Designing a small binder for a DUF192 protein

A tryptophan in a loop, just past a short strand, is the landmark of this site on a DUF192 domain-containing protein from Burkholderiales.

Target sequence: MHKSRFIHRIALAFVLASSNAAWAAQPEVNTGLPLVRLQIDGHTLTAEVASTPEQQQTGLMNRRSLPANRGMVFVFAESQPVCMWMKNTLIALSVAFITTDGRIVNIADMQPQTEDVHCGQTDVRYALETPLHWFAQHGIRPGARVLGLPAPSR

Starting minibinder, 73 residues: SLPIINKVLGSGFMTHSDFPKLAEEILENSHYLTPEERKEAEELVRRSKMGELDAELAETALRLAKKIYEEAQ

Modelled complex:
Amino acid sequence: MHKSRFIHRIALAFVLASSNAAWAAQPEVNTGLPLVRLQIDGHTLTAEVASTPEQQQTGLMNRRSLPANRGMVFVFAESQPVCMWMKNTLIALSVAFITTDGRIVNIADMQPQTEDVHCGQTDVRYALETPLHWFAQHGIRPGARVLGLPAPSR
Amino acid sequence: SLPIINKVLGSGFMTHSDFPKLAEEILENSHYLTPEERKEAEELVRRSKMGELDAELAETALRLAKKIYEEAQ
């Protein structure tokens, strides 16, 4: 076999690795986010705080697991309409949409890698993502108050 | 040169602050769209100016944004 065929085989392997890149960007997994302890109906959840545009854009994307009592709280700049989806998210999640005064408006269960859109039913200041069914498993329903939420800046 | 479309397609959420900008960028690039899709893009812009954002609007915006992104490559 010619030495040139060996060189082409190496180049082909490198090209194949490149061709497996998805259309989606290769965003970094969020690291180094602040943590807060939240309490809802006497149940505790430790949440990473996503408050900057970059932190919120990444969210929980590319995480392969989330511990049972861990979550992520999104802190929006103002009370507003918010919609979320799971196209680039690999783990199943539930989301609570939360008003400025810390009340859950609605809860949605979200399957990984789906484009189904889930929105707050009113304007909201926060979204809290948890492992799938975490709210239901703890008997938490819309109207529950979330304690320990980060204060909105301004 | 699709800054808003790229940002949104690479994320997992949409707010009222981003939706009007996304709708405008979709309409500005509607030459990649069919006539029916252009009507949808016009509706996105109209409803975004009224301050509306719901699951139907977001799903339509994502679908049109994805098509524009793919066609522009």

The binder's Val8, Met14 and Leu62 gather around that tryptophan, target Trp85. Binder residues 12 to 16 pair backbone to backbone with target Trp85, Cys83 and Pro81, while the binder's fourth helix lies against target Val117. All structures and outcomes here are computed predictions, with nothing measured in a lab. Each trial makes one replacement in the working design, the best so far, and only improvements are carried forward.

What does E59H do in the binder's fourth helix?

Result: Predicted binding is about the same. Glu59 rests against target Val117 and hydrogen-bonds to its backbone, whereas histidine only grazes it. That bond may matter little, or a new one from binder Ser17 to target Gln80 may compensate.

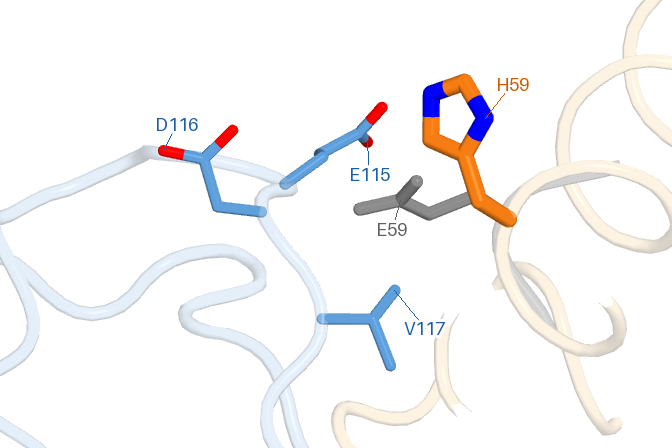
E59H near target Glu115, Asp116 and Val117, with the old side chain gray, the new one orange and target residues blue. The close-ups each come from a single predicted structure, whose polar contacts are dashed; the text follows the consensus of the predictions, so the two can differ.

How does L53K, in a binder loop, fare?

Result: It ranks far worse. Leu53 covers target Pro81 and Cys83. Lysine keeps the proline contact and forms a salt bridge with target Asp123, but leaves the cysteine, and the fourth helix loses some contact with target Val117. The charge pair seems a poor trade for nonpolar packing.

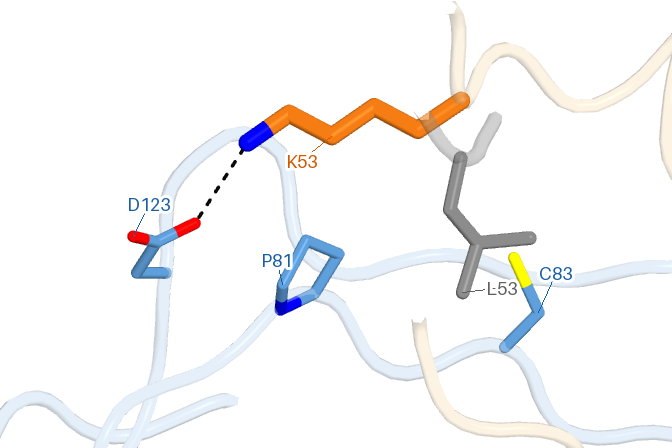
L53K with target Pro81, Cys83 and Asp123.

What follows from K66Y in the fourth helix?

Result: Predicted binding is weaker. Lys66 forms a salt bridge with target Glu115, though it also sits near the like charge of target Lys87. Tyrosine leans on Lys87 and gives up the bridge, suggesting that the attraction outweighs the repulsion.

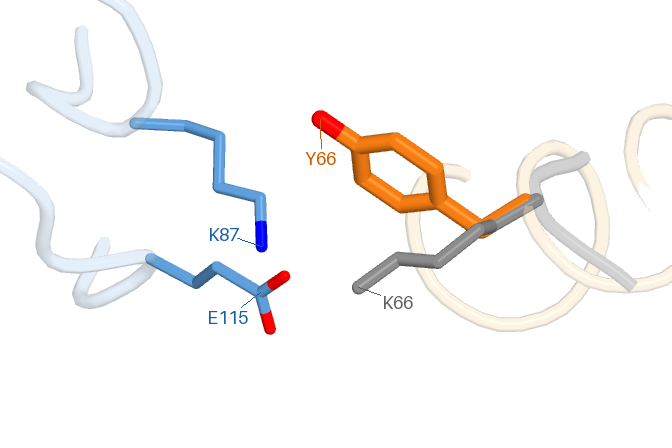
K66Y with target Lys87 and Glu115.

What about S11E, in the loop before the binder's strand?

Result: The design ranks much worse. Like serine, glutamate touches target Gln57 and makes a backbone hydrogen bond with target Trp85. However, binder Lys7 and Phe13 lose contact with Gln57, and binder Leu9 loses its bond to target Asn88. The longer, charged side chain probably unsettles its neighbours.

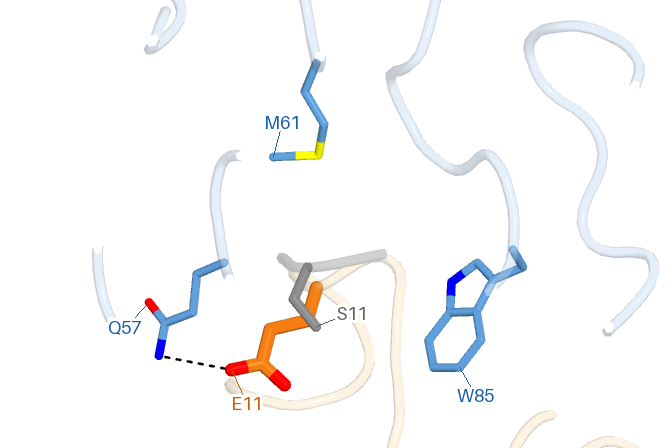
S11E with target Gln57, Met61 and Trp85.

Does D54A, in the loop before the fourth helix, make a difference?

Result: It is predicted to weaken binding. Both residues only brush target Cys83 and Cys119, so the contacts do not explain the loss. Aspartate often stabilizes the start of a helix and might do so here.

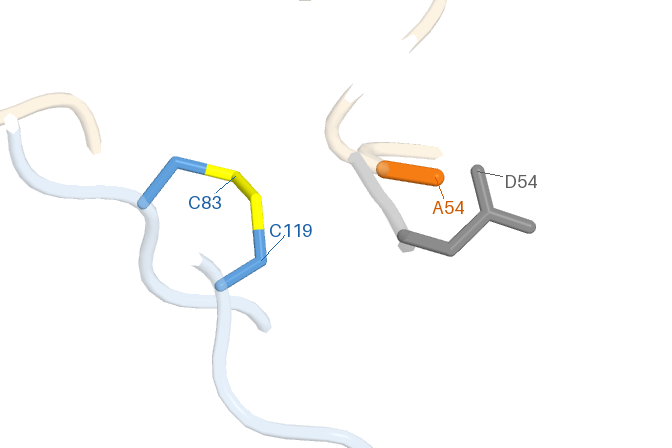
D54A with target Cys83 and Cys119.

How does G10N, at the end of the first helix, compare?

Result: Predicted binding is stronger, and G10N joins the working design. Neither residue has much contact with the target. Nearby, the backbone hydrogen bond of binder Leu9 moves from target Asn88 to Lys87, while binder Ser17 gains one to target Gln80 and binder Ser11 slips off target Gln57. The same bond changes accompany E59H without benefit, so they are an incomplete explanation. Asparagine may simply suit the turn out of the helix.

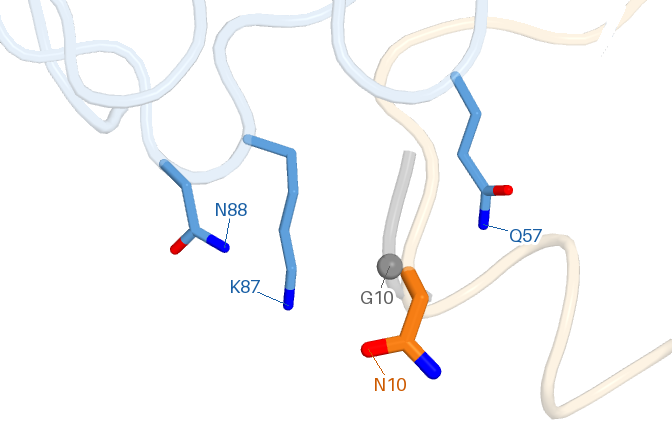
G10N with target Gln57, Lys87 and Asn88.

What happens with L9A, one position earlier?

Result: Predicted binding is much weaker. The backbone hydrogen bond to target Lys87 disappears, and binder Ala55 parts from target Val117. Since alanine offers the same backbone atoms, the leucine side chain probably works indirectly, by supporting the binder's fold.

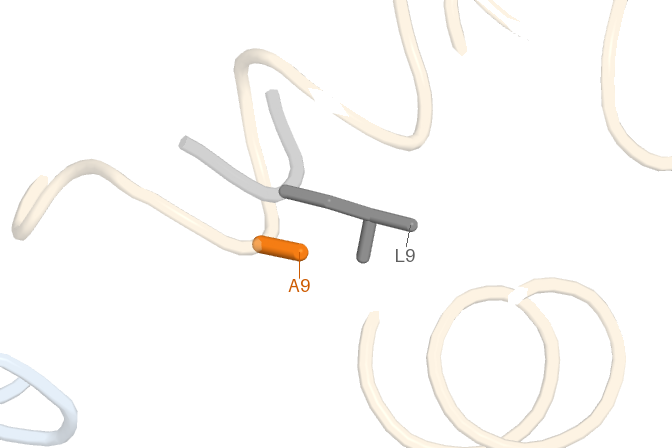
L9A, with no target residue close enough to draw.

What does S11A do in the loop that follows?

Result: The ranking hardly moves. Alanine keeps the backbone hydrogen bond to target Trp85, so the serine hydroxyl appears dispensable. Ser11 stays in the working design.

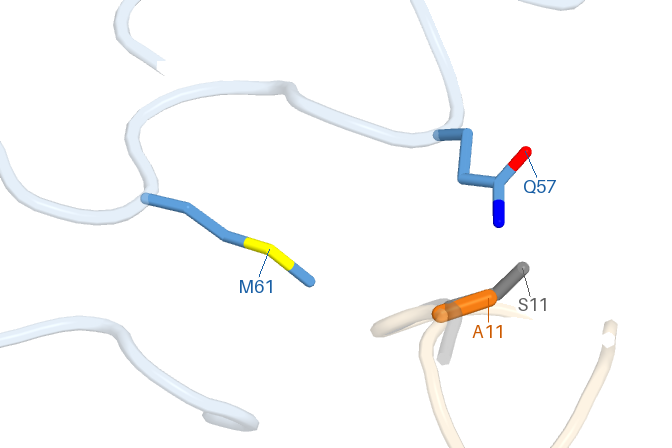
S11A with target Gln57 and Met61.

And S11Y at the same position?

Result: It ranks worse. The ring reaches target Gln57 and Met61, but the bond to target Trp85 is lost, as are those from binder Thr15 and Ser17 to target Gln80. Taken with glutamate and alanine, this suggests that position 11 is best kept small.

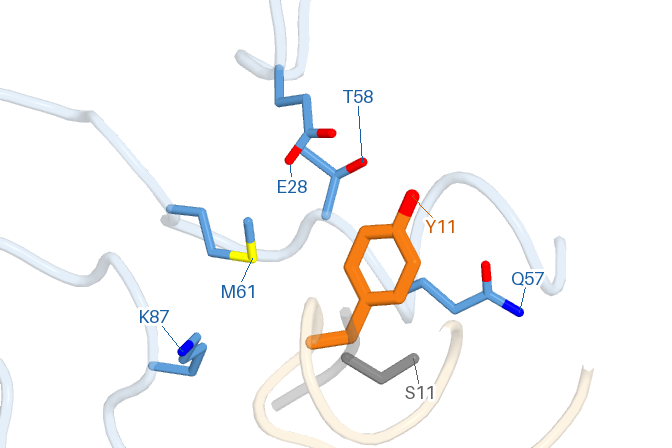
S11Y with target Gln57, Thr58, Met61 and Lys87.

What is the effect of G12L, just before the strand?

Result: It is predicted to weaken binding greatly. Leucine retains glycine's backbone pairing with target Trp85 and adds contact with target Gly59 and Met61, while binder Thr15 loses its bond to target Gln80. The added contact may amount to crowding, or the loop may need glycine's backbone freedom.

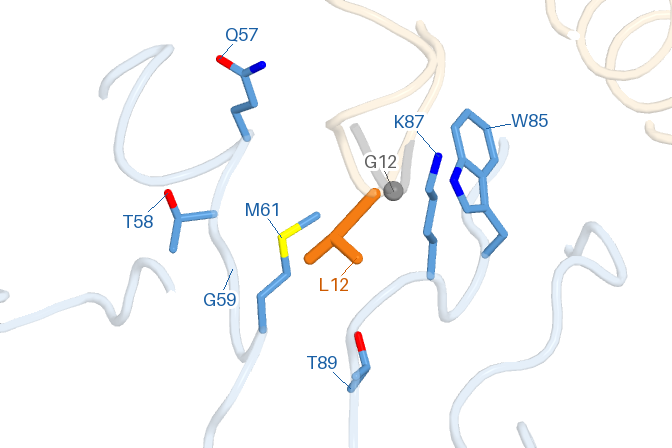
G12L with target Gly59, Met61 and Trp85.

How does the strand respond to M14T?

Result: The design ranks far worse. Both residues pair with the backbone of target Cys83 and touch target Trp85, although the bond from binder Thr15 to target Gln80 goes. Long, flexible methionine plausibly covers the tryptophan ring better than short, polar threonine.

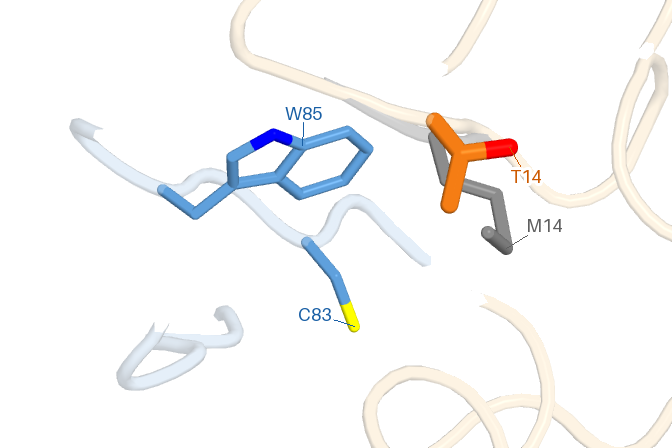
M14T with target Cys83 and Trp85.

Back in the first helix, what comes of L9I?

Result: Predicted binding is essentially unchanged, and Leu9 stays. Isoleucine preserves the backbone hydrogen bond to target Lys87 that alanine loses, which fits a need for nonpolar bulk more than for one exact shape.

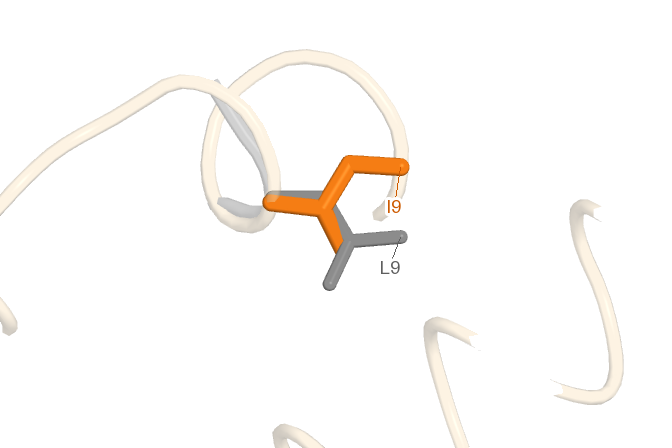
L9I, with no target residue near enough to show.

Where does N10V, at that helix's end, rank?

Result: It ranks far worse. Valine makes a backbone hydrogen bond to target Asn88 that asparagine lacks, but binder Leu9 and Thr15 lose their bonds to target Lys87 and Gln80, respectively. Glycine and asparagine readily adopt turn conformations that branched valine resists, which could explain why both do better.

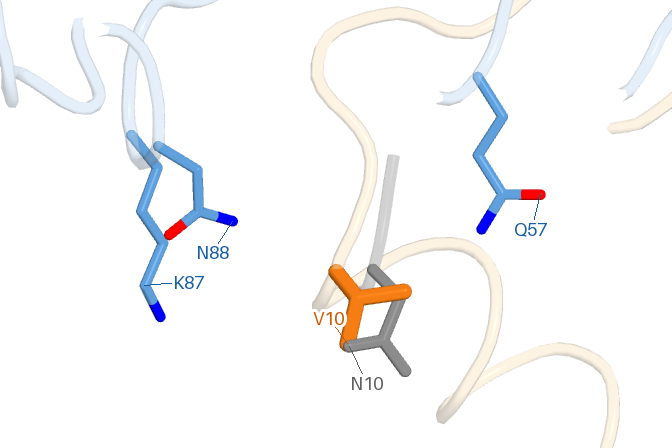
N10V with target Gln57, Lys87 and Asn88.

What does A55F do at the start of the fourth helix?

Result: Predicted binding is much weaker. Phenylalanine meets target Val117 as alanine does, but across the interface binder Phe13 leaves target Phe76 and binder Thr15 loses its bond to target Gln80. Despite some new contacts elsewhere, the large ring may wedge the binder out of position.

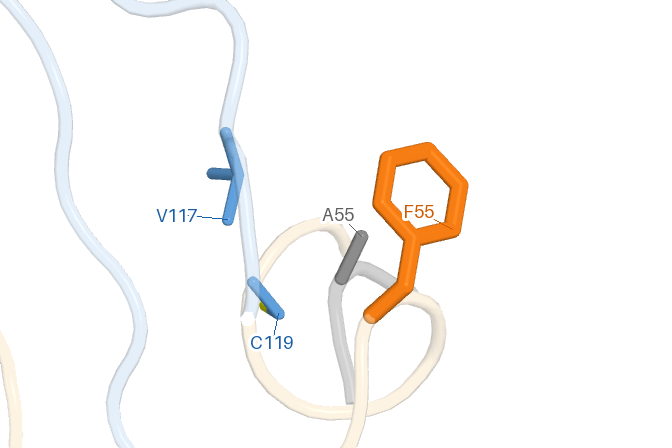
A55F with target Val117 and Cys119.

How about A58N, a helical turn further on?

Result: This ranks much worse. Ala58 nestles against target Cys83 and Val117. Asparagine exchanges the cysteine contact for one with target Trp85, and binder Leu9 loses its bond to target Lys87. A larger, polar amide is probably hard to accommodate in this nonpolar spot.

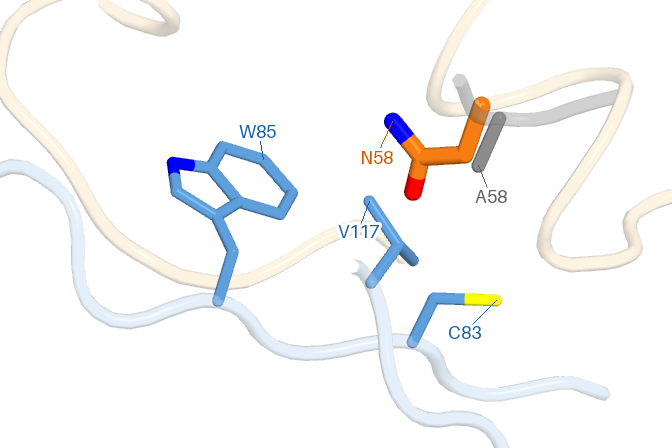
A58N with target Cys83, Trp85 and Val117.

What if the fourth helix instead carries A55P?

Result: The ranking is about level, so Ala55 remains. Proline keeps the contact with target Val117 and also reaches target Cys119. It is compact and often tolerated at the start of a helix, which may be why it fits where phenylalanine does not.

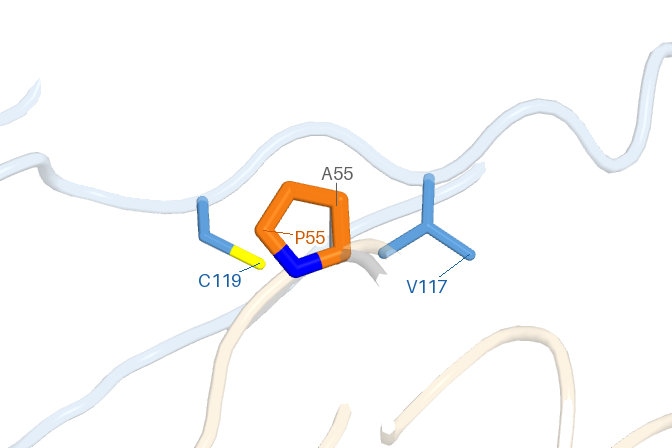
A55P with target Val117 and Cys119.

What comes of F13I in the binder's strand?

Result: It is predicted to strengthen binding and enters the working design. Phe13 touches target Gln56, Phe76 and Met84; isoleucine keeps the latter two and trades the polar glutamine for target Val82. Neighbours adjust, with binder Thr15 leaving target Gln80 and binder His16 shifting its packing from target Pro81 to Gln80. Isoleucine favors strands and probably fits this hydrophobic patch more closely.

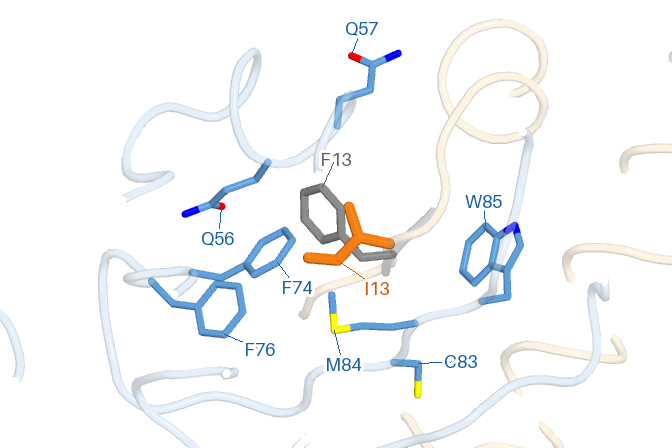
F13I with target Gln56, Phe74, Phe76 and Met84.

Does K21A, in the second helix, change anything?

Result: Predicted binding stays about the same, and Lys21 is retained. Neither residue has a lasting contact with the target. Binder His16 shifts its packing back from target Gln80 to Pro81, apparently without consequence.

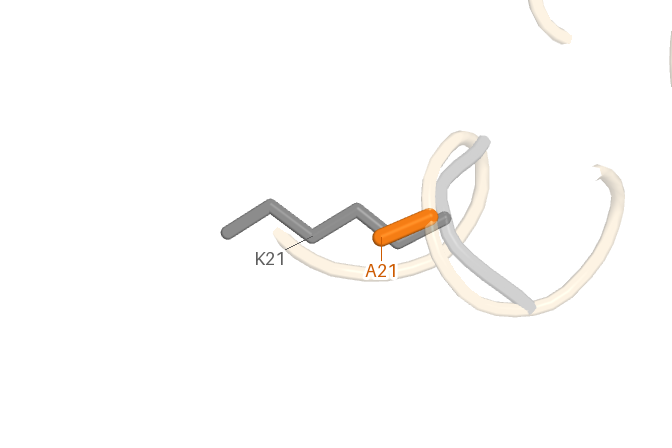
K21A, with no target residue close enough to draw.

The best design overall carries G10N and F13I. It ranks far better than the start, and its interface is predicted with confidence.

Final sequence: SLPIINKVLNSGIMTHSDFPKLAEEILENSHYLTPEERKEAEELVRRSKMGELDAELAETALRLAKKIYEEAQ

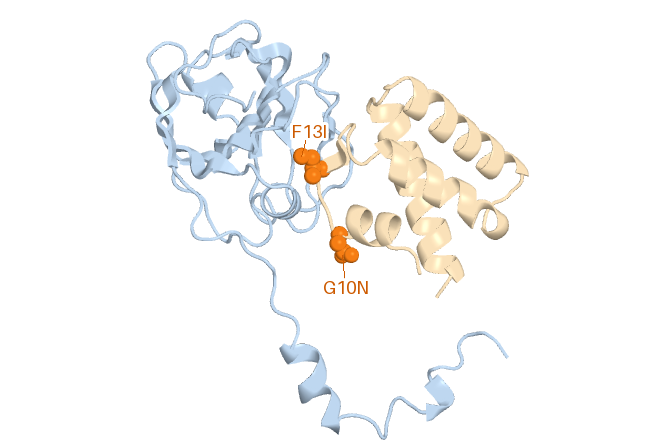
The final complex, with the target pale blue, the binder pale orange and the G10N and F13I side chains as orange spheres.

For this target, the predictions favor backbone pairing from binder Gly12, Met14 and His16 to target Trp85, Cys83 and Pro81, surrounded by nonpolar side chains. Isoleucine at binder position 13 suits target Phe76, Val82 and Met84, while methionine at 14 lies against Trp85 alongside the binder's untested Val8 and Leu62. They also favor leucine at binder position 53 over target Pro81 and Cys83, compact nonpolar residues at 55 and 58 beside target Val117, and lysine at 66 opposite target Glu115.

In supporting positions on the binder, they favor leucine or isoleucine at 9, asparagine at 10, serine or alanine at 11 and aspartate at 54. They weigh against bulk at 11, 12 and 55, alanine at 9, valine at 10, and polar or charged replacements at 14, 53 and 58, even when these bring a new contact.